Scientist: The target is a DUF2442 domain-containing protein: MDRAPILVHRISPTGGRRVVIRIGGVDTVLGVAYSDRDLIEFLRRIDLPDPDDMVLGDSAAIAWQGGRPHAYEDSEEPPP

The starting nanobody, numbered sequentially along its chain, is: EVQLVESGGGLVQAGGSLRLSCVASGITLSDGNSAWYRQPPGNERDWVATIFGTLKIYADSVKGRFTVSRDNAKNTLYLQMNSLEPEDTATYYCWDFDNQIWGQGTLVTVSS

Structure prediction before any mutation:
């Protein structure tokens, strides 16, 4: 957790999650993701290797800070 | 067998420039997250700059003066240091996050 450089913030009140790279105490905002596809695209744009596998495979480099991983709306029902 | 070797340090006058190199062997820098740190005399090691994919991030104290870059063909990380100040005097280390390895360091001395 403390060393995950890719932070996916809590789900915002209007939906979506801010995606931030935190390194050296410096935050760089990549954008607001509304789906895994958005998150994958953000990581692809900074040329990270295998961003599909990072997101869909729940890489330890990604920290989900609130809400469930892969959820982008607060009103989502819990899985069965 | 895995190592990082820094070079390019030396004595320079304030306002001058230096380019540091960090050559990696046994690992590939282009696959990961690499950084420069520095340790001023008698002080703790401080973060300077990171390259993460194509993203380049700098400490406030060096922003606008220093540029980090990577040459994938040479497996080398660079730090271009311009407008050097005496406060930049330190041993500079490269760091590779994925392999959790430090280089040996190269000394930069900036005289006023």
């Amino acid at each position: 957790m403390d060393r995950a450089p890719i932070l996916v913030h809590r789900i915002s009140p209007t939906g979506g999650r801010r995606v931030v790279i935190r390194i050296g105490g410096v935050d760089t905002v990549l954008g607001v993701a509304y789906s895994d596809r958005d998150l994958i695209e953000f990581l692809r744009r900074i040329d990270l290797p295998d961003p599909d596998d990072m997101v869909l495979g729940d890489s330890a480099a990604i920290a989900w800070q609130g809400g469930r991983p892969h959820a982008y709306e607060d009103s989502e029902e819990p899985p069965p | 067998e895995v190592q990082l070797v820094e070079s390019g340090g030396g004595l320079v006058q304030a306002g001058g420039s230096l380019r540091l190199s960090c050559v990696a062997s046994g690992i590939t820098l282009s696959d990961g997250n690499s950084a420069w740190y520095r340790q001023p005399p008698g002080n703790e090691r401080d973060w300077v700059a990171t390259i993460f994919g194509t993203l380049k991030i700098y400490a406030d104290s060096v922003k606008g003066r220093f540029t980090v870059s990577r040459d994938n063909a040479k497996n080398t990380l660079y730090l271009q240091m311009n407008s050097l100040e005496p406060e930049d005097t330190a041993t500079y280390y490269c760091w590779d996050f994925d392999n959790q390895i430090w280089g040996q360091g190269t000394l930069v001395t900036v005289s006023s």

Colleague: All structures and binding effects here are computed rather than measured, and may be mistaken.

Scientist: Is the nanobody mutation G53W, in CDR2, deleterious to binding?

Colleague: Yes, it is predicted to be deleterious. Glycine lies just within reach of target I46, D47 and L48, whereas the tryptophan variant cannot be placed reliably. There is probably too little room for a large ring.

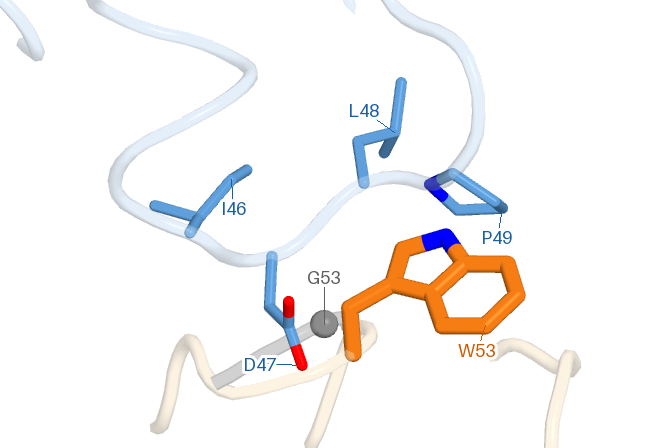
G53W beside target I46, D47, L48 and P49, with the old side chain gray, the new one orange and target residues blue. Each close-up shows one of several predicted models, with close polar atoms joined by dashes; the discussion ignores those that don't recur across predictions.

Scientist: Which way do G53H and T54H together shift affinity?

Colleague: Downward; predicted affinity drops. The original T54 rests against target I46 and shares a backbone-to-backbone hydrogen bond with it. With both histidines, the binding arrangement becomes uncertain. Crowding is plausible, but neither mutation can be singled out.

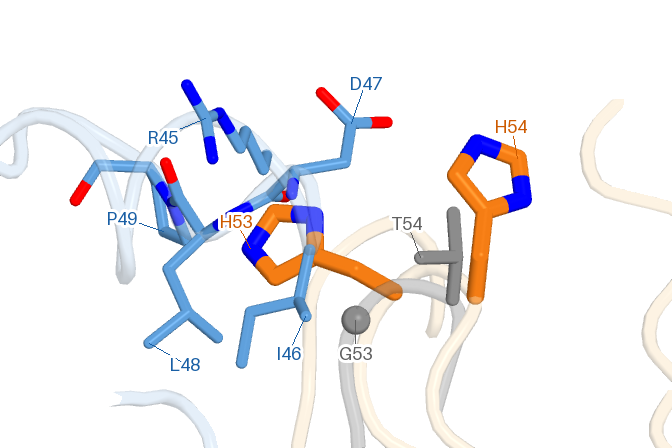
G53H and T54H overlaid on the earlier design's pose, near target R45 to P49.

Scientist: Is the D31N variant, in CDR1, a stronger binder than the working design, or a weaker one?

Colleague: A much stronger one, by prediction. Aspartate only grazes target P49, while asparagine hydrogen-bonds to the backbone of target D47. Nanobody F97 also gains contact with target D2. The amide likely helps by offering a hydrogen-bond donor and removing a negative charge near an acidic residue. D31N enters the working design.

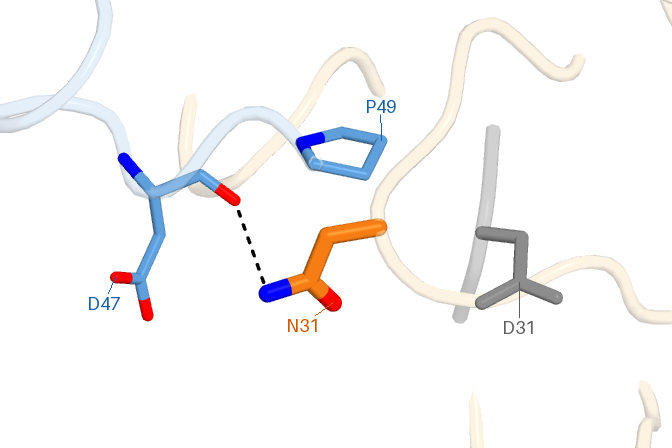
D31N with target D47 and P49.

Scientist: Is F97Y, in CDR3, worth pursuing?

Colleague: Yes, it is expected to bind better, and it is kept. Phenylalanine lies against target D2, P5 and A61; tyrosine retains P5 and A61. The added hydroxyl shows no hydrogen bond to the target, so the contacts leave the gain unexplained.

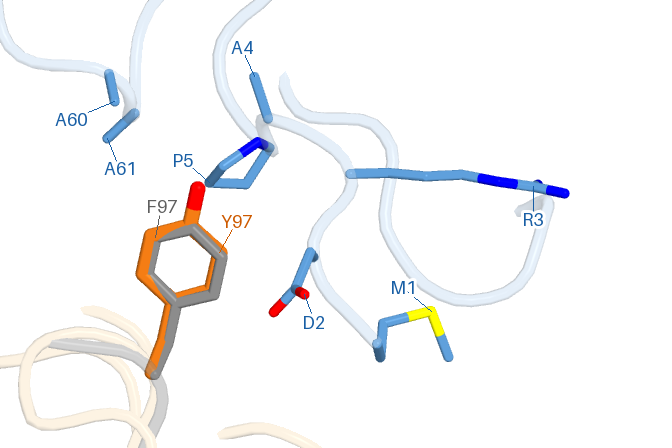
F97Y near target D2, P5 and A61.

Scientist: Does T54S compromise recognition of the target?

Colleague: No, predicted recognition is essentially unaffected. Serine preserves the hydrogen bonds to the backbone of target I46 and leans on target D47 instead of I46, while nanobody N31 loses some contact with D47. Threonine's methyl seems dispensable, but without a gain, T54 stays for this step.

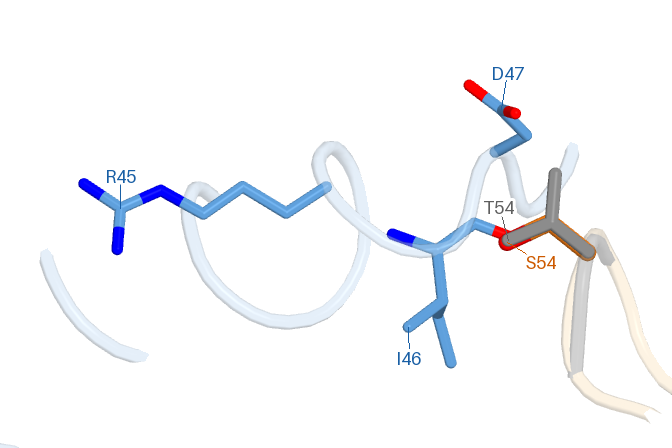
T54S beside target R45, I46 and D47.

Scientist: Is Q100R, in CDR3, deleterious?

Colleague: Yes, severely so in the prediction. Glutamine and arginine both merely brush target D2, and the positive charge finds no salt bridge. Such similar contacts don't account for so large a loss.

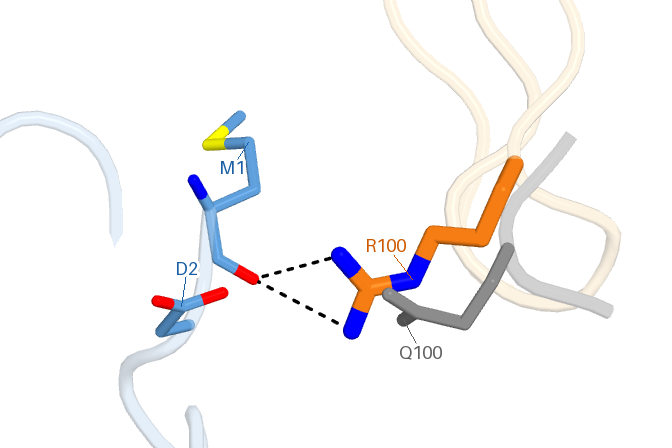
Q100R near target M1 and D2.

Scientist: In which direction does S30R, in CDR1, move affinity?

Colleague: Neither; computed affinity is about unchanged. Serine has no consistent contact with the target, and arginine only skims target P49. The position seems peripheral, and serine stays.

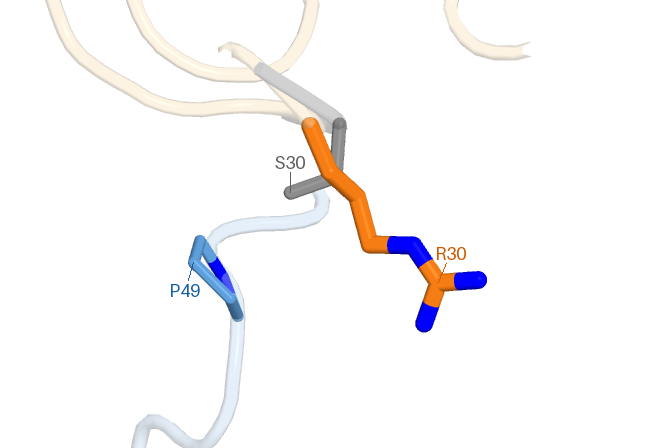
S30R near target P49.

Scientist: Does Y97R make a stronger or a weaker binder?

Colleague: A far weaker one is predicted. Tyrosine sits against target P5 and A61, but with arginine no dependable complex emerges. A flexible, charged chain is probably a poor substitute for a ring on that nonpolar patch.

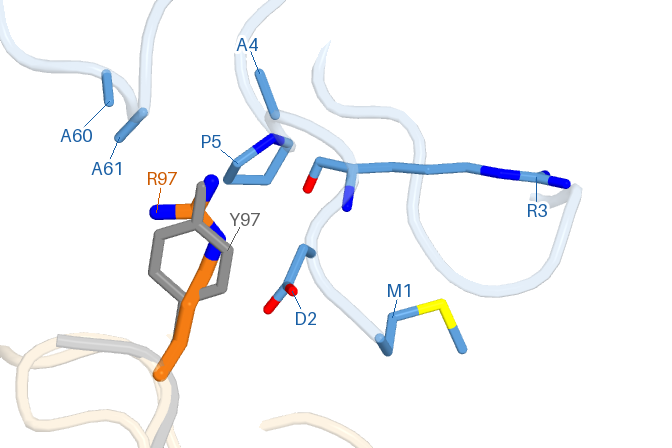
Y97R overlaid on the earlier design's pose, near target D2, P5 and A61.

Scientist: Is T54S combined with Q100K worth pursuing?

Colleague: No, it is modelled to bind much worse. Lysine forms a salt bridge with target D2, and serine keeps the hydrogen bonds to target I46. However, nanobody N31 loses a hydrogen bond to target D47, and nanobody Y97 loses contact with target P5. Since T54S alone is neutral, suspicion falls on lysine or the pairing. A new salt bridge is no guarantee of improvement.

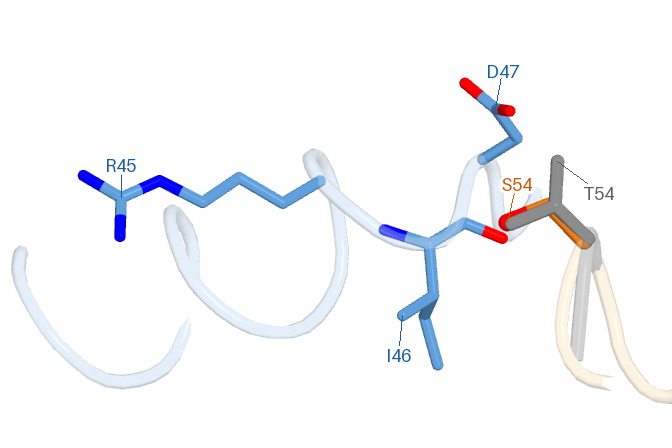
T54S, from the variant with Q100K, beside target R45, I46 and D47.

Scientist: Does Y97L compromise recognition?

Colleague: Yes, predicted recognition suffers. Leucine gives up tyrosine's contacts with target P5 and A61 and makes no lasting ones of its own. Hydrophobicity alone appears insufficient; the ring's reach and flat face probably matter.

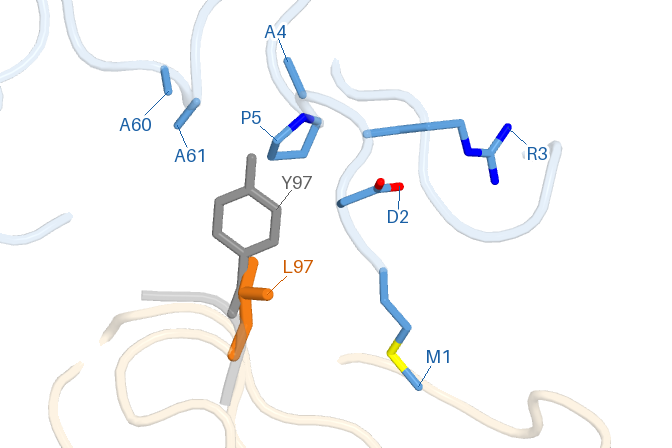
Y97L near target P5 and A61.

Scientist: Is T54V deleterious?

Colleague: No, it is predicted to be neutral, and it is not adopted. Valine lacks threonine's hydroxyl and loses that hydrogen bond to target I46, but keeps the backbone-to-backbone bond and nestles against target I46 and D47. The hydroxyl looks optional, perhaps because the extra packing compensates.

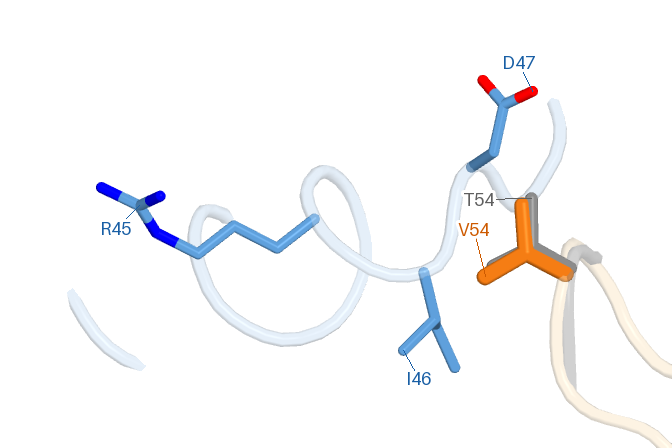
T54V beside target R45, I46 and D47.

Scientist: Which way does N31V shift affinity?

Colleague: Sharply downward, according to the prediction. Asparagine hydrogen-bonds to both the backbone and side chain of target D47. Valine's side chain can do neither and settles against target P49, while nanobody Y97 loses contact with target P5. This suggests that polar bonding is what position 31 contributes.

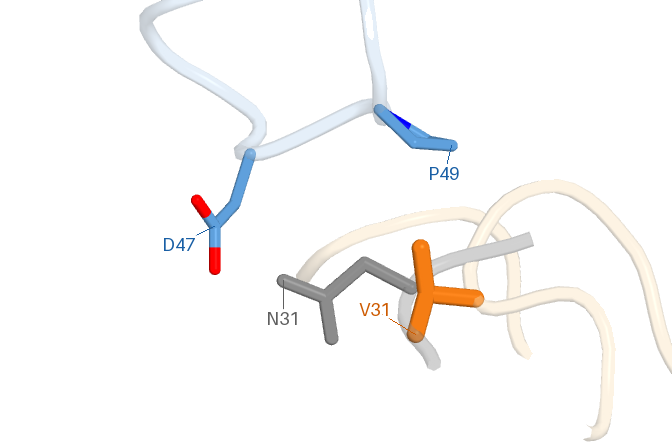
N31V with target D47 and P49.

Scientist: Is the L55R variant, in CDR2, stronger or weaker than the working design?

Colleague: Its predicted binding is much weaker. Leucine fits against I21 and T28 on the target's strands, whereas the arginine variant has no trustworthy placement. Pressing a charge onto this largely nonpolar surface is probably costly.

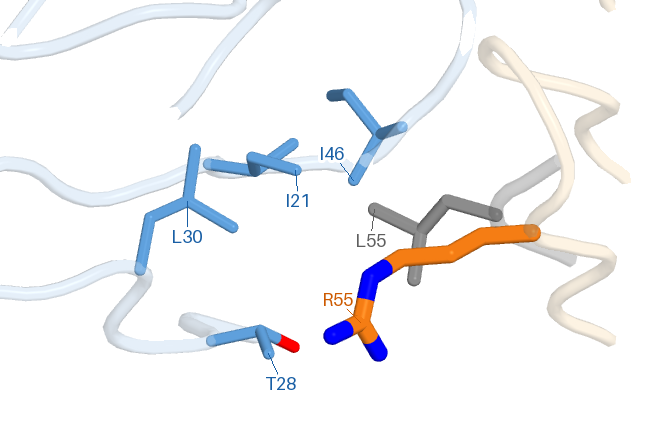
L55R near target I21, T28, L30 and I46.

Scientist: Is S34N, in CDR1, together with T54S worth pursuing?

Colleague: Yes, the pair is predicted to bind better, and both join the working design. S54 keeps the bonds to target I46 and adds a hydrogen bond to target D47, while nanobody N31 loses its bond to that side chain. Position 34 has no persistent target contact before or after. With T54S neutral alone, the gain seems to need N34, perhaps through an effect on loop shape that the contacts don't reveal.

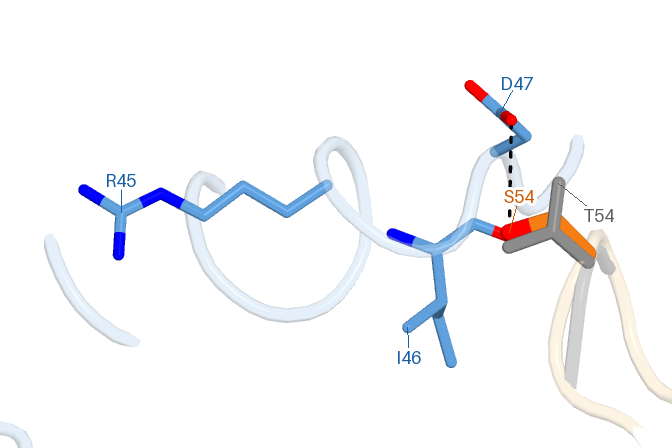
T54S, from the variant with S34N, beside target R45, I46 and D47.

Scientist: On this background, does S30R compromise recognition?

Colleague: No, computed recognition stays about level. Where serine makes no regular contact, arginine now lies against target P49 and forms a salt bridge with target D50. Exposed salt bridges often gain little over contact with water, which may apply here. Serine remains.

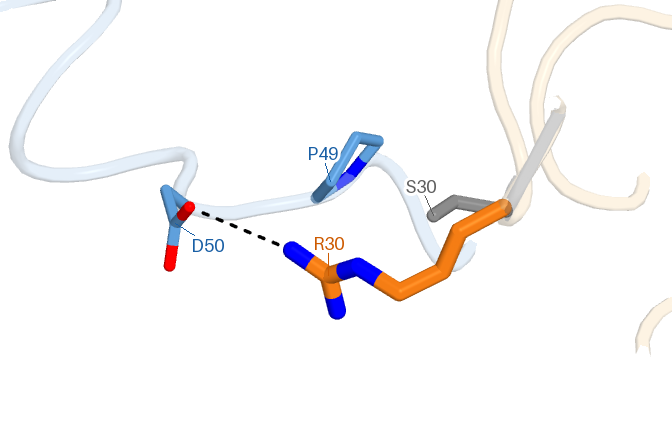
S30R near target P49 and D50.

Scientist: Is N31F deleterious?

Colleague: Yes, the prediction is deleterious. Phenylalanine contacts target D47 and P49 but forfeits asparagine's hydrogen bond to the D47 backbone. As with valine, nonpolar contact apparently cannot replace that bond.

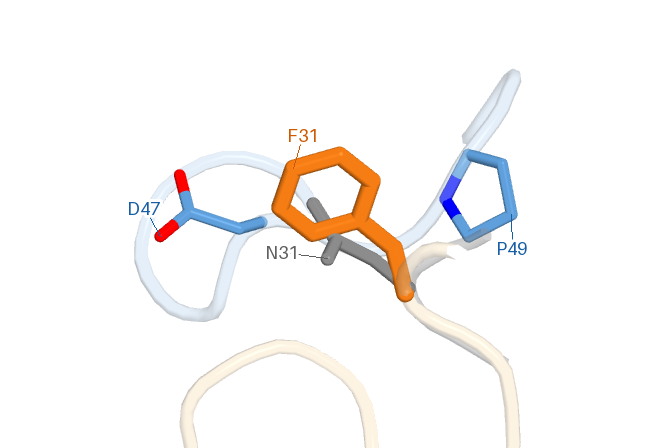
N31F with target D47 and P49.

Scientist: In which direction do S54Y and Y97F together move affinity?

Colleague: Downward; predicted affinity falls steeply. Y54 keeps the backbone-to-backbone bond with target I46 and a hydrogen bond to target D47, but loses serine's side-chain bond to I46. F97 touches target D2 and A61 as well as P5, and nanobody N31 regains a bond to D47. These contacts hardly explain the loss. Bulk at 54 and undoing the earlier F97Y gain could both contribute.

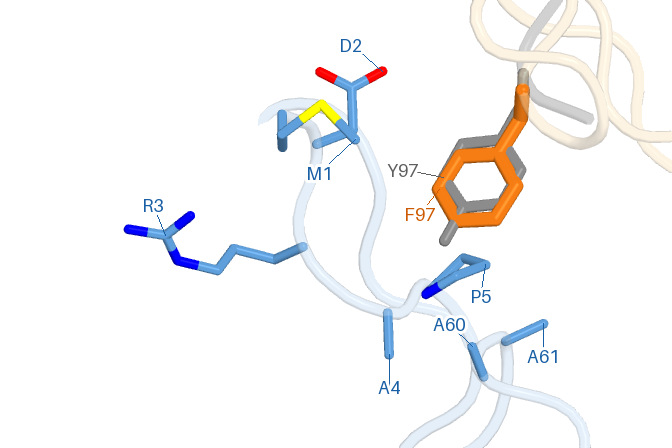
Y97F, from the variant with S54Y, near target D2, P5 and A61.

Scientist: Does N33F, in CDR1, with Y97A give a stronger or a weaker binder?

Colleague: A far weaker one, as modelled. N33 only just reaches target P5, while F33 lies against target M1 and I23. Alanine at 97 abandons P5 and scarcely meets M1, and nanobody N31 loses its bond to the target D47 backbone. Losing the ring fits the other results at 97, but this step cannot separate the two mutations.

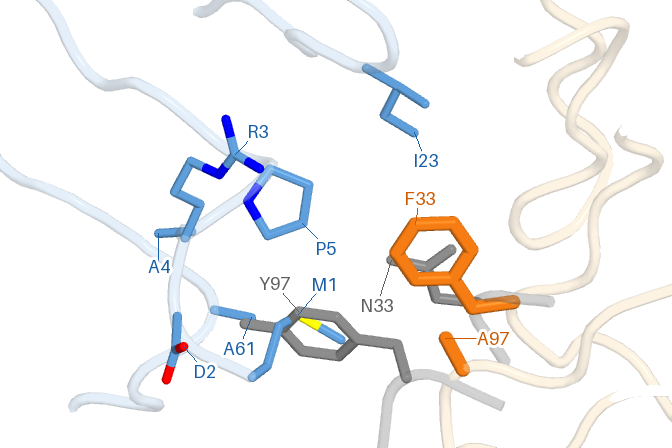
N33F and Y97A near target M1, P5, I23 and A61.

Scientist: Which design comes out best overall?

Colleague: The one carrying D31N, S34N, T54S and F97Y, which has a confidently modelled interface and is predicted to bind far better than the start: EVQLVESGGGLVQAGGSLRLSCVASGITLSNGNNAWYRQPPGNERDWVATIFGSLKIYADSVKGRFTVSRDNAKNTLYLQMNSLEPEDTATYYCWDYDNQIWGQGTLVTVSS

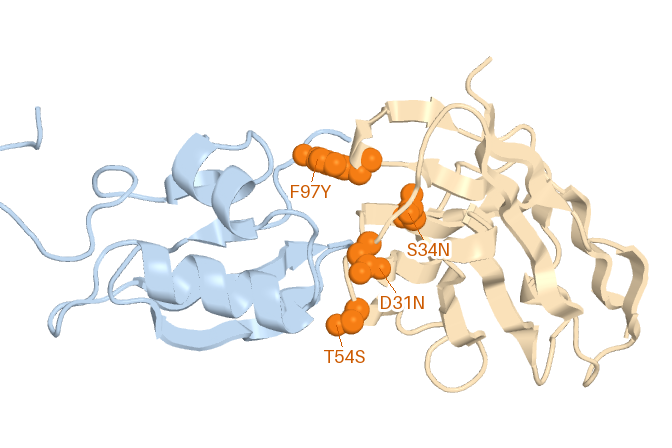
The final complex, with the target pale blue, the nanobody pale orange and side chains that differ from the start as orange spheres.

Scientist: What does this target want from a binder?

Colleague: The predictions favor a largely hydrophobic core with hydrogen bonds alongside. Nanobody F52 covers target P5, I6, I21, I23 and L48, while nanobody W47, T50, L55 and I57 cover the neighboring surface, including target I23, V26 and T28. Nanobody Y37, W95 and W102 meet target M1. Of these nanobody positions, only 55 is varied, so the others' importance is inferred from contacts.

On the nanobody, the predictions also favor asparagine at 31 to bond with the target D47 backbone, and an aromatic ring at 97, preferably tyrosine, against target P5. They favor glycine at 53 and a small residue at 54 that preserves the backbone bond to target I46, with serine there accompanied by N34.

They disfavor bulk at 53 and possibly 54, acidic or nonpolar residues at 31, arginine at 55 or 97, and positive charge at 100. Salt bridges to target D2 or D50 bring no predicted gain in these variants, so preserving the packing and backbone hydrogen bonds comes first.